# Side-chain replacements in a minibinder against an Actinomycetes protein

The surface covered by the binder is a set of largely hydrophobic β-strands, bordered by charged residues, loops and helices. It belongs to an unannotated protein from Actinomycetes, of which the sequence shown may be one domain. All structures and all effects of sequence changes described here are computed, not measured.

Target: MALGIIGSPELLFLDEPTTGFDPEARRSFWELIRTLKSEGTTILLTTHYLDEAQELADRVGVINNGKIIEIATPATLGGRNNAPAKVMWLENGISKELLTSNPTDEVIKLSKQFNGPIPELQVLRPNLEEIYLRMIGELK

Starting binder, 64 residues: GRIMKVDKETFKKLAERNKDFPLKDGDIFAFIYNPDNPEDEKEVFLNLIEMALEILEEIEEEEQ

This is the structural model for those sequences.
Amino acid sequence: MALGIIGSPELLFLDEPTTGFDPEARRSFWELIRTLKSEGTTILLTTHYLDEAQELADRVGVINNGKIIEIATPATLGGRNNAPAKVMWLENGISKELLTSNPTDEVIKLSKQFNGPIPELQVLRPNLEEIYLRMIGELK
Amino acid sequence: GRIMKVDKETFKKLAERNKDFPLKDGDIFAFIYNPDNPEDEKEVFLNLIEMALEILEEIEEEEQ
């Protein structure tokens, strides 16, 4: 991908700028974009890579069925900031999970069941991709 | 990937003229779409073209 940046542009439009990049090249490009932003450049980009939007964007606009259905920050898109957390762990070799609005309480309850660390404990908020898929009807 | 450069003065005029436009000075704004859905890919291109045309229209008005 040839990306011509000459001088310090005031507004930069980028259409799928990292398509075809290997992972290292993508991350190097992300650092360049962050540098341009810190120098005062305004940037509009399109992407279908949700990690790219999450890493770079101050705000995202979601297009679905030919329409912009929501404009939000990555943190608030689709109610992400209020989504229940998923608590996951192993219990007798069996994967367990639950959704909770209070993961601290659930982890405290779980800790009482185990002598020592809770096996493979994870507390996860939905990432931007999970929220996006819910919004367009591809994930429940 | 396509690139278009617009100076800040022209950008500010475009933002003032089109108050529904989501860009703010110093922001990174990302359109997210499903590349396997041709209608969504088309909508992304139409939004980019509309913005480009608005930028060109603003430049022409300044030259008058």

The binder's first strand pairs with target L11–D15. Its second strand, residues 28–33, runs between target I43–T47 and R59–I63, forming backbone hydrogen bonds on both sides, and its second helix lies over these strands. Each variant is made from and compared with the reference, the best design so far. Replacements always refer to the binder.

## K8H and F11W

K8H with F11W is predicted to be tolerated. In the first helix, histidine packs against target E10 as lysine did. Tryptophan keeps the phenylalanine's contact with target L11 but not with T42, so either aromatic ring appears acceptable here. The starting design remains the reference.

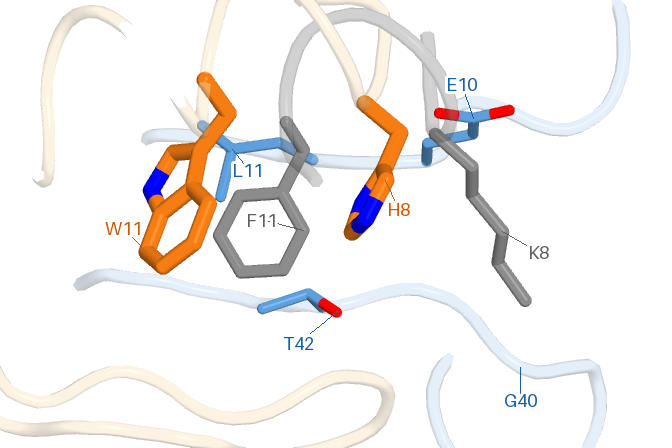
F11W and K8H near target E10, L11 and T42, with old side chains in gray, new ones in orange and target residues in blue. Each close-up shows one of several predicted models, with close polar atoms joined by dashes; the description keeps to bonds found in a majority of the models.

## K8R and E43R

Computed binding is essentially unchanged by K8R and E43R, and neither is retained. Position 8 loses its contact with target E10. In the second helix, arginine packs on target I63 and G66 just as glutamate did, which suggests that this contact depends little on charge.

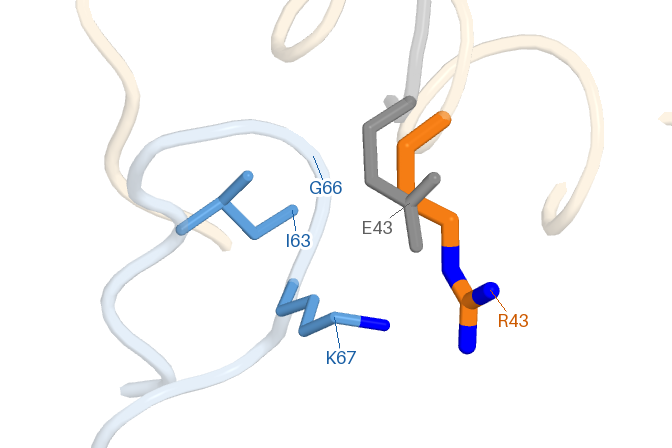
E43R beside target I63, G66 and K67.

## G1Y and L48T

The G1Y, L48T variant is predicted to bind about as well as the reference, which stands. The N-terminal tyrosine reaches target P17, whereas glycine only grazed M1 and D15. In the second helix, the smaller threonine gives up leucine's packing on target D15 and T46. These effects may cancel, or both may be minor.

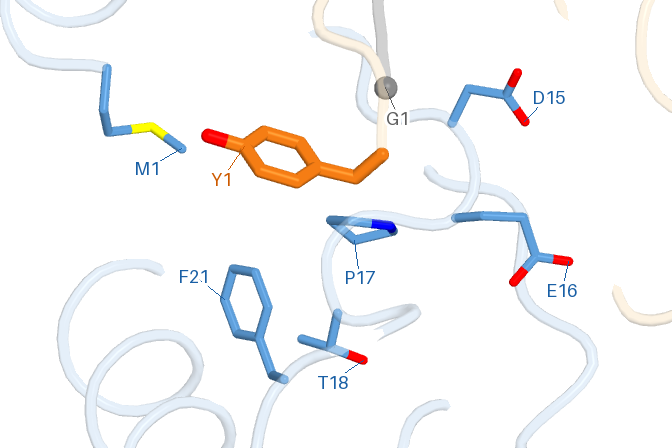
G1Y near target M1, D15, E16 and P17.

## K24L and E43H

Replacing K24 with leucine and E43 with histidine leaves computed binding level. Loop residue 24 largely withdraws from target R59. Histidine trades contact with target I63 for a hydrogen bond to the G66 backbone, with no net benefit to the variant. The reference is kept.

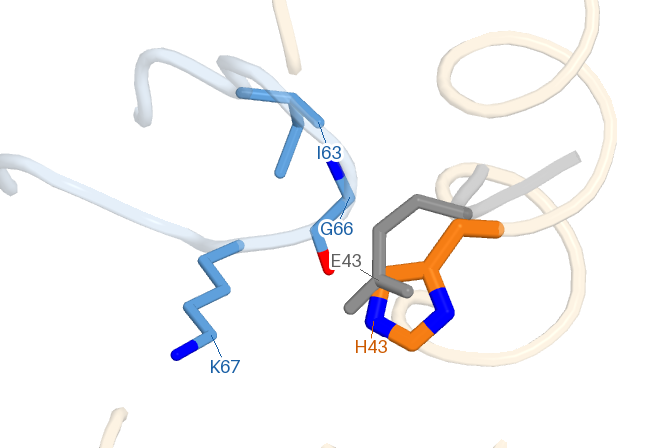
E43H beside target I63, G66 and K67.

## R2P and N47Y

R2P and N47Y are predicted to be tolerated, and are not carried forward. Proline, lacking both a charge and a backbone NH, loses the salt bridge and backbone hydrogen bond to target D15 but still packs there. Y47 finds no stable partner, where asparagine brushed target I68. The polar bonds at the strand's tip thus seem dispensable.

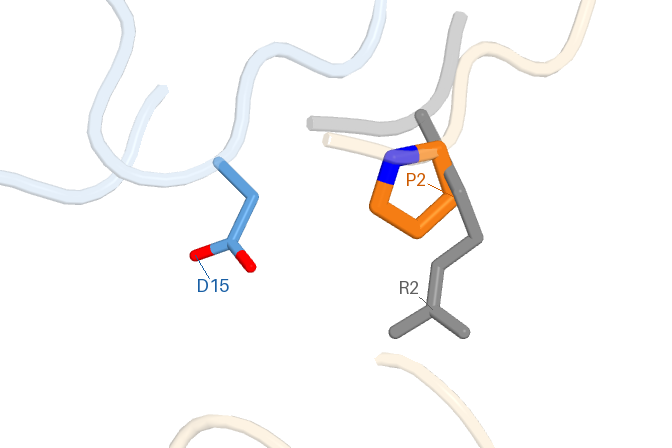
R2P next to target D15.

## D7Y and A30W

Together, D7Y and A30W are predicted to impair binding and are discarded. No reliable pose emerges, so the new contacts are unknown. Binder D7 only skims target E10, whereas A30, in the middle of the second strand, packs on target L45 and forms backbone hydrogen bonds with R59 and G61. Crowding by tryptophan is the likelier cause, although it is not tested alone.

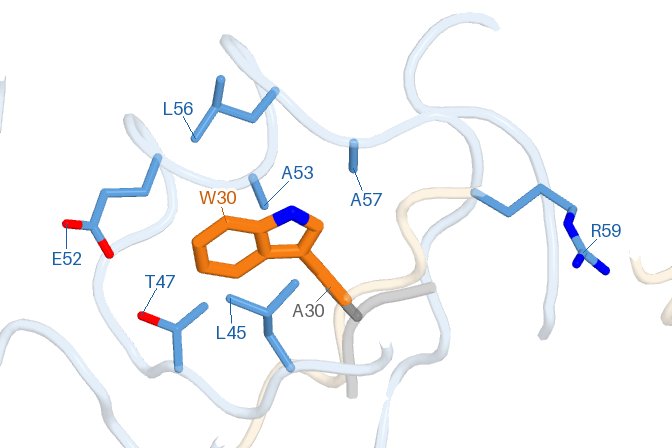
A30W among target L45, T47, A53, L56 and A57.

## F31L and N34D

Computed binding goes up with F31L and N34D. Leucine preserves the second strand's backbone pairing and its packing on target L44, T46, I63 and I68, and adds G61. A branched aliphatic side chain may fit this hydrophobic patch more easily than a rigid ring. Loop residue 34 keeps its backbone hydrogen bond to target Y132, while the first strand shifts so that binder R2 pairs with target F13. The gain cannot be assigned to either replacement, and both enter the reference.

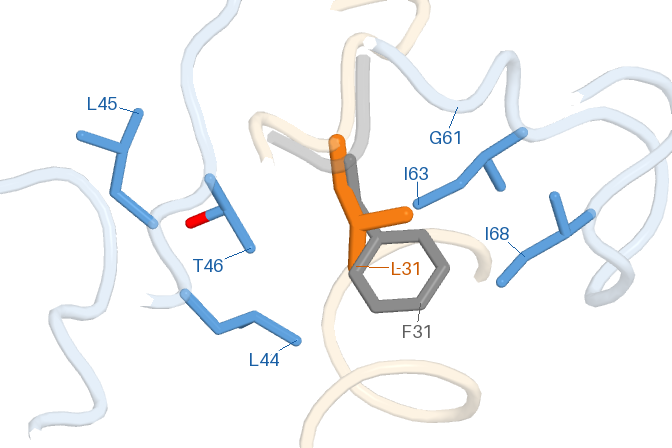
F31L among target L44, T46, G61, I63 and I68.

## F11D and F45L

The combination of F11D and F45L is predicted to be damaging. Aspartate hydrogen-bonds to target T42 but abandons the packing on L11. In the second helix, F45 spans target F13, L14, D15, L44 and T46, whereas leucine reaches only D15 and T46. Both replacements remove hydrophobic contact, a plausible reason for the decline, and neither is kept.

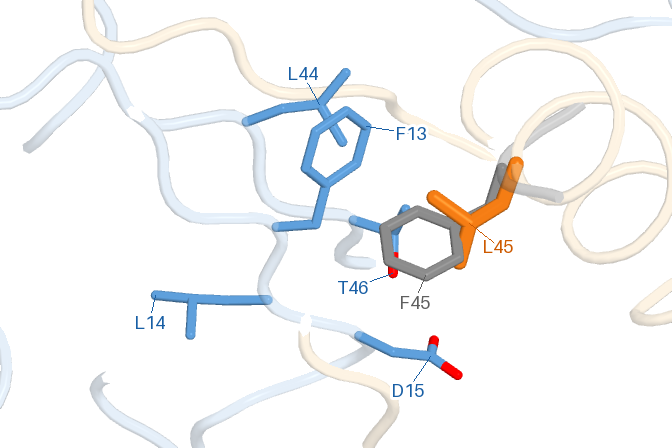
F45L facing target F13, L14, D15, L44 and T46.

## A30R and L48M

With A30R and L48M, computed binding goes down sharply, and the reference stands. The variant has no dependable pose. Binder L48 is by now only lightly engaged with target F13 and L44, while A30 fits against L45 and A53. A long, charged arginine probably cannot be accommodated in that small nonpolar space, though methionine may contribute.

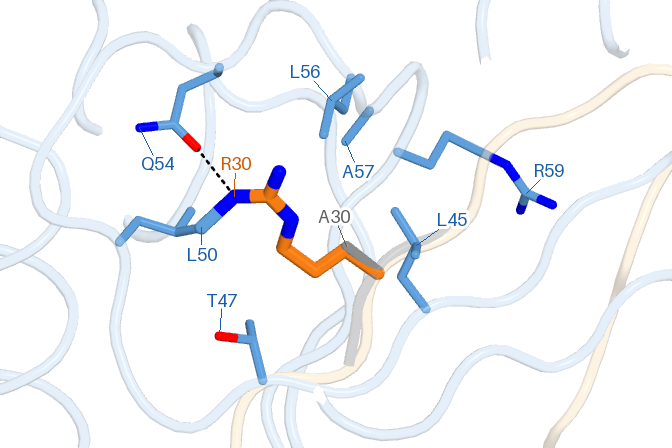
A30R among target L45, L50, L56 and A57.

## D25E and L48A

D25E with L48A is predicted to impair binding, and the pair is dropped. Loop residue 25 remains marginal near target T42, and alanine actually packs on target F13 and L44, which leucine scarcely reached. Elsewhere, binder M4 loses target L11 and binder F11 loses T42. The contacts at the replaced positions do not explain the decline.

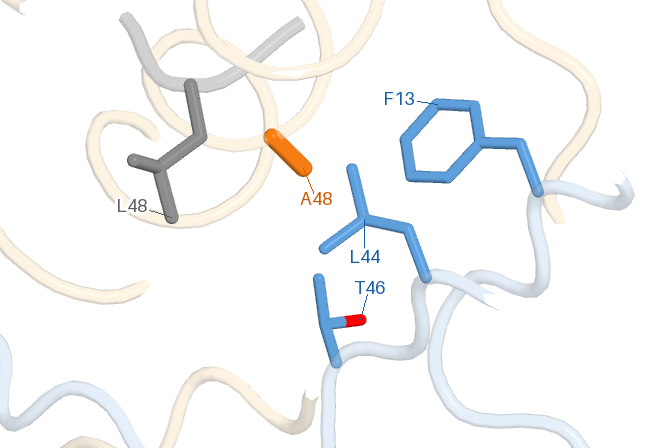
L48A near target F13, L44 and T46, with the old binder superimposed on the new pose.

## F29L and Y33F

F29L and Y33F are predicted to improve binding, and both are carried forward. Leucine keeps the backbone bonds to target I43 and L45 and the packing on R59, V60 and I71, while releasing L44 and G61. Without the tyrosine hydroxyl, residue 33 loses hydrogen bonds to target E16 and H48, but it gains packing on T46 and a backbone bond to T47. The trimmed side chains may let the strand pair more fully, though their separate effects are unresolved.

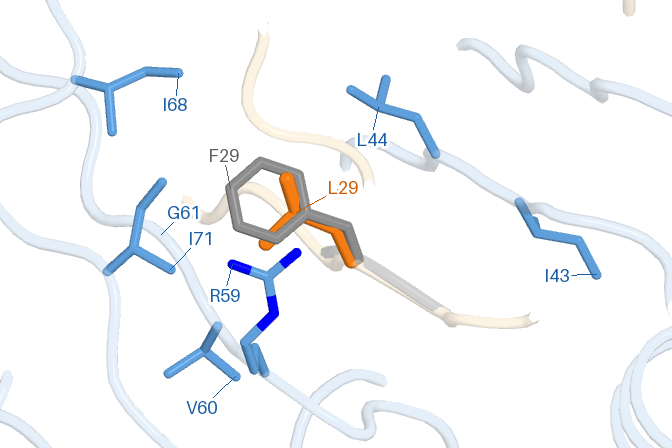
F29L among target I43, L44, R59, V60 and I71.

## L23F and I28V

Computed binding goes down when L23F is combined with I28V, so the reference is unchanged. Loop residue 23 still packs on target L11 and F13 but loses T42 and L44. Valine retains all of isoleucine's partners, including target K37, I43, L56 and A57, although it may fill that space less well. The first strand also slides along the target, further obscuring the cause.

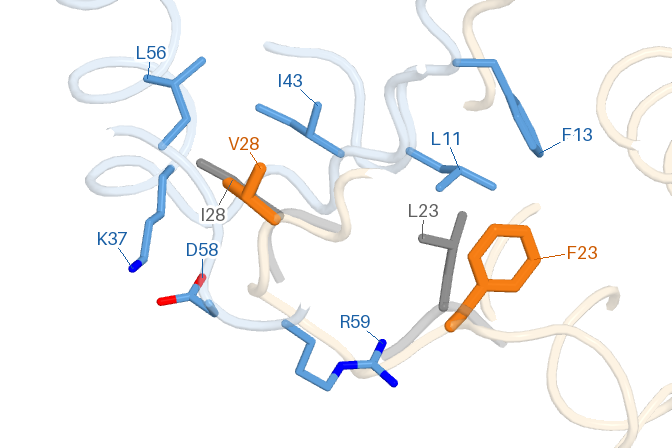
I28V and L23F with target L11, F13, K37, I43 and L56.

## K5Q and E43K

K5Q together with E43K is predicted to be damaging and is set aside. In the first strand, glutamine replaces the salt bridge to target E10 with a neutral hydrogen bond and adds packing on L12. Residue 43 moves from grazing target G66 to packing on it. Since arginine was tolerated at 43 in an earlier variant, the lost salt bridge is the more likely cause, though the first strand again shifts.

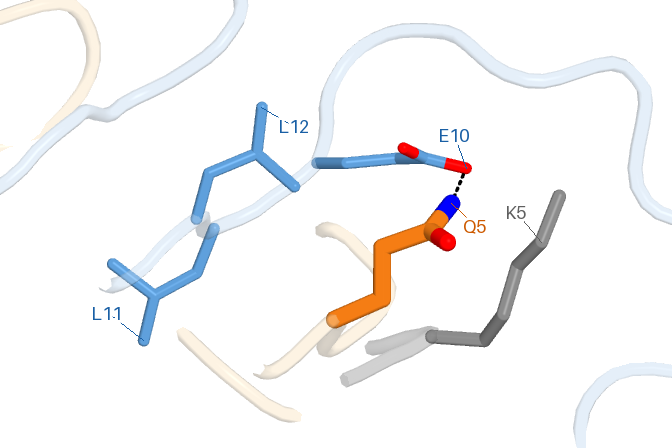
K5Q near target E10, L11 and L12, with the old binder superimposed on the new pose.

## R2N and P22A

The R2N, P22A variant is predicted to impair binding and is not adopted. Residue 2 switches its backbone partner from target F13 to D15, and loop residue 22 keeps its backbone bond to target R59. These contacts offer no clear explanation. Losing proline may loosen the loop, where binder L23 no longer reaches target F13.

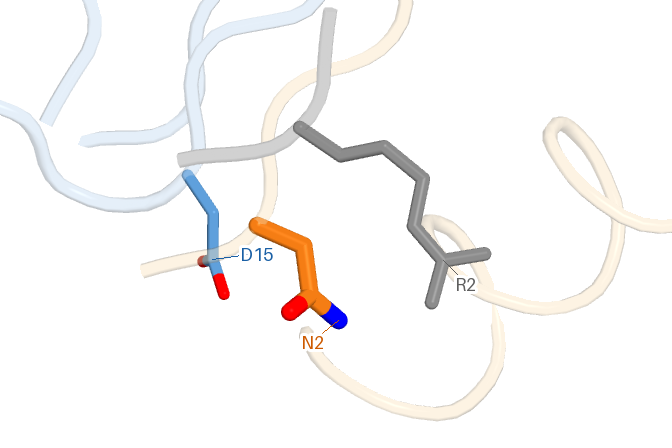
R2N next to target D15, with the old binder superimposed on the new pose.

## M4F and L46Y

M4F with L46Y is predicted to be advantageous and becomes the reference. Methionine pairs with target L11 and packs on L11 and F13; phenylalanine both pairs with and packs on F13, bringing aromatic side chains together. In the second helix, L46 has no steady partner, whereas tyrosine packs on target D15 and hydrogen-bonds to it. Either change could account for the gain. The same first-strand register also appears in less favorable variants, so it is unlikely to suffice alone.

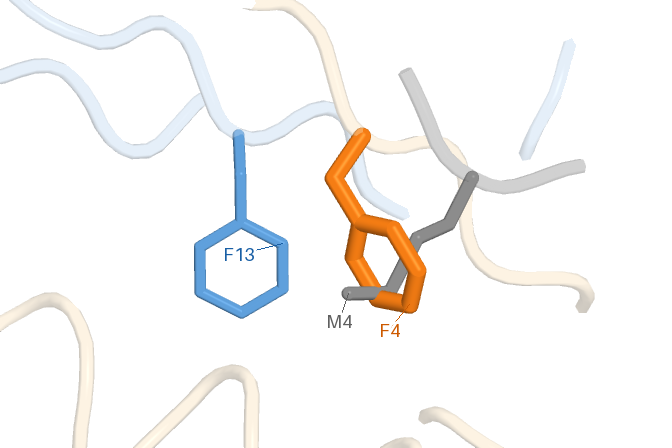
M4F against target F13, with the old binder superimposed on the new pose.

## D27A and A30V

Computed binding goes down with D27A and A30V, and neither is kept. Loop residue 27 retains its backbone bond to target I43 but loses the salt bridge to R59. Valine preserves the strand pairing and extends the packing from target L45 and A53 to A57. The lost charge pair, crowding at position 30, or both may be responsible.

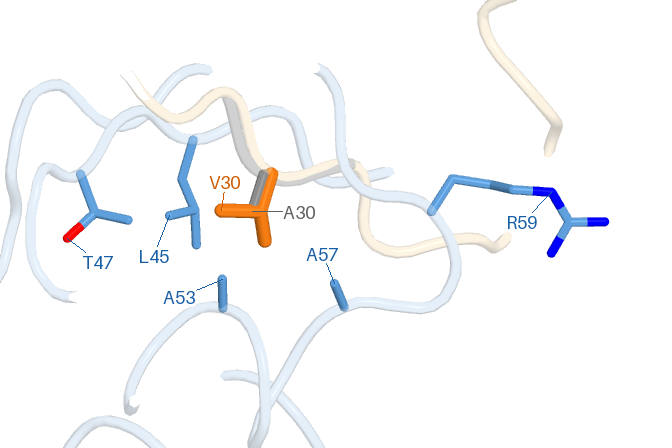
A30V among target L45, A53, A57 and R59.

## Final design and preferences of the target

The best design carries M4F, F29L, F31L, Y33F, N34D and L46Y. It is predicted to bind far better than the starting binder, with a confidently modelled interface.

Final binder: GRIFKVDKETFKKLAERNKDFPLKDGDILALIFDPDNPEDEKEVFYNLIEMALEILEEIEEEEQ

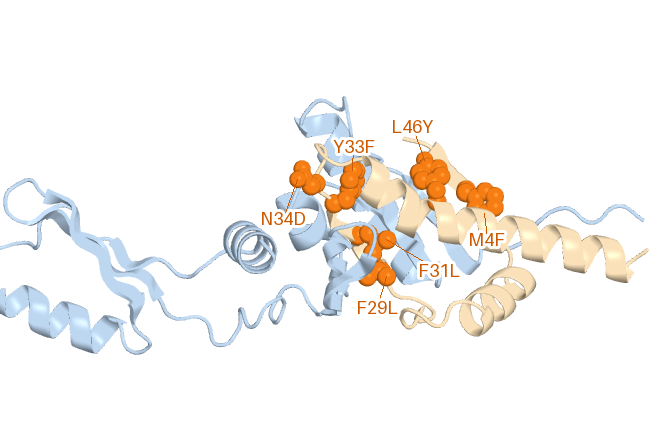
The final complex, with the target in pale blue, the binder in pale orange and side chains that differ from the start as orange spheres.

The predictions favor a binder whose residues 28–33 form a hydrophobic strand paired with both target I43–T47 and R59–I63. Along it they favor isoleucine at 28 and 32, leucine at 29 and 31, phenylalanine at 33 and alanine at 30. Every variant with a larger residue at 30 fares worse, although each carries a second replacement.

Around this strand, the favored design places phenylalanines at binder positions 4 and 45 against target F13, an aromatic ring at 11 against target L11, and tyrosine at 46 to hydrogen-bond with target D15. It also keeps binder K5 near target E10, binder D27 paired with target R59, and P22 and L23 in the binder's loop. Binder positions 1, 8, 24, 43 and 47 appear more permissive. With the caveat that replacements are only assessed in pairs, the predictions argue against bulk or charge at position 30, reduced hydrophobic contact at 11 and 45, and removal of the charges at 5 and 27.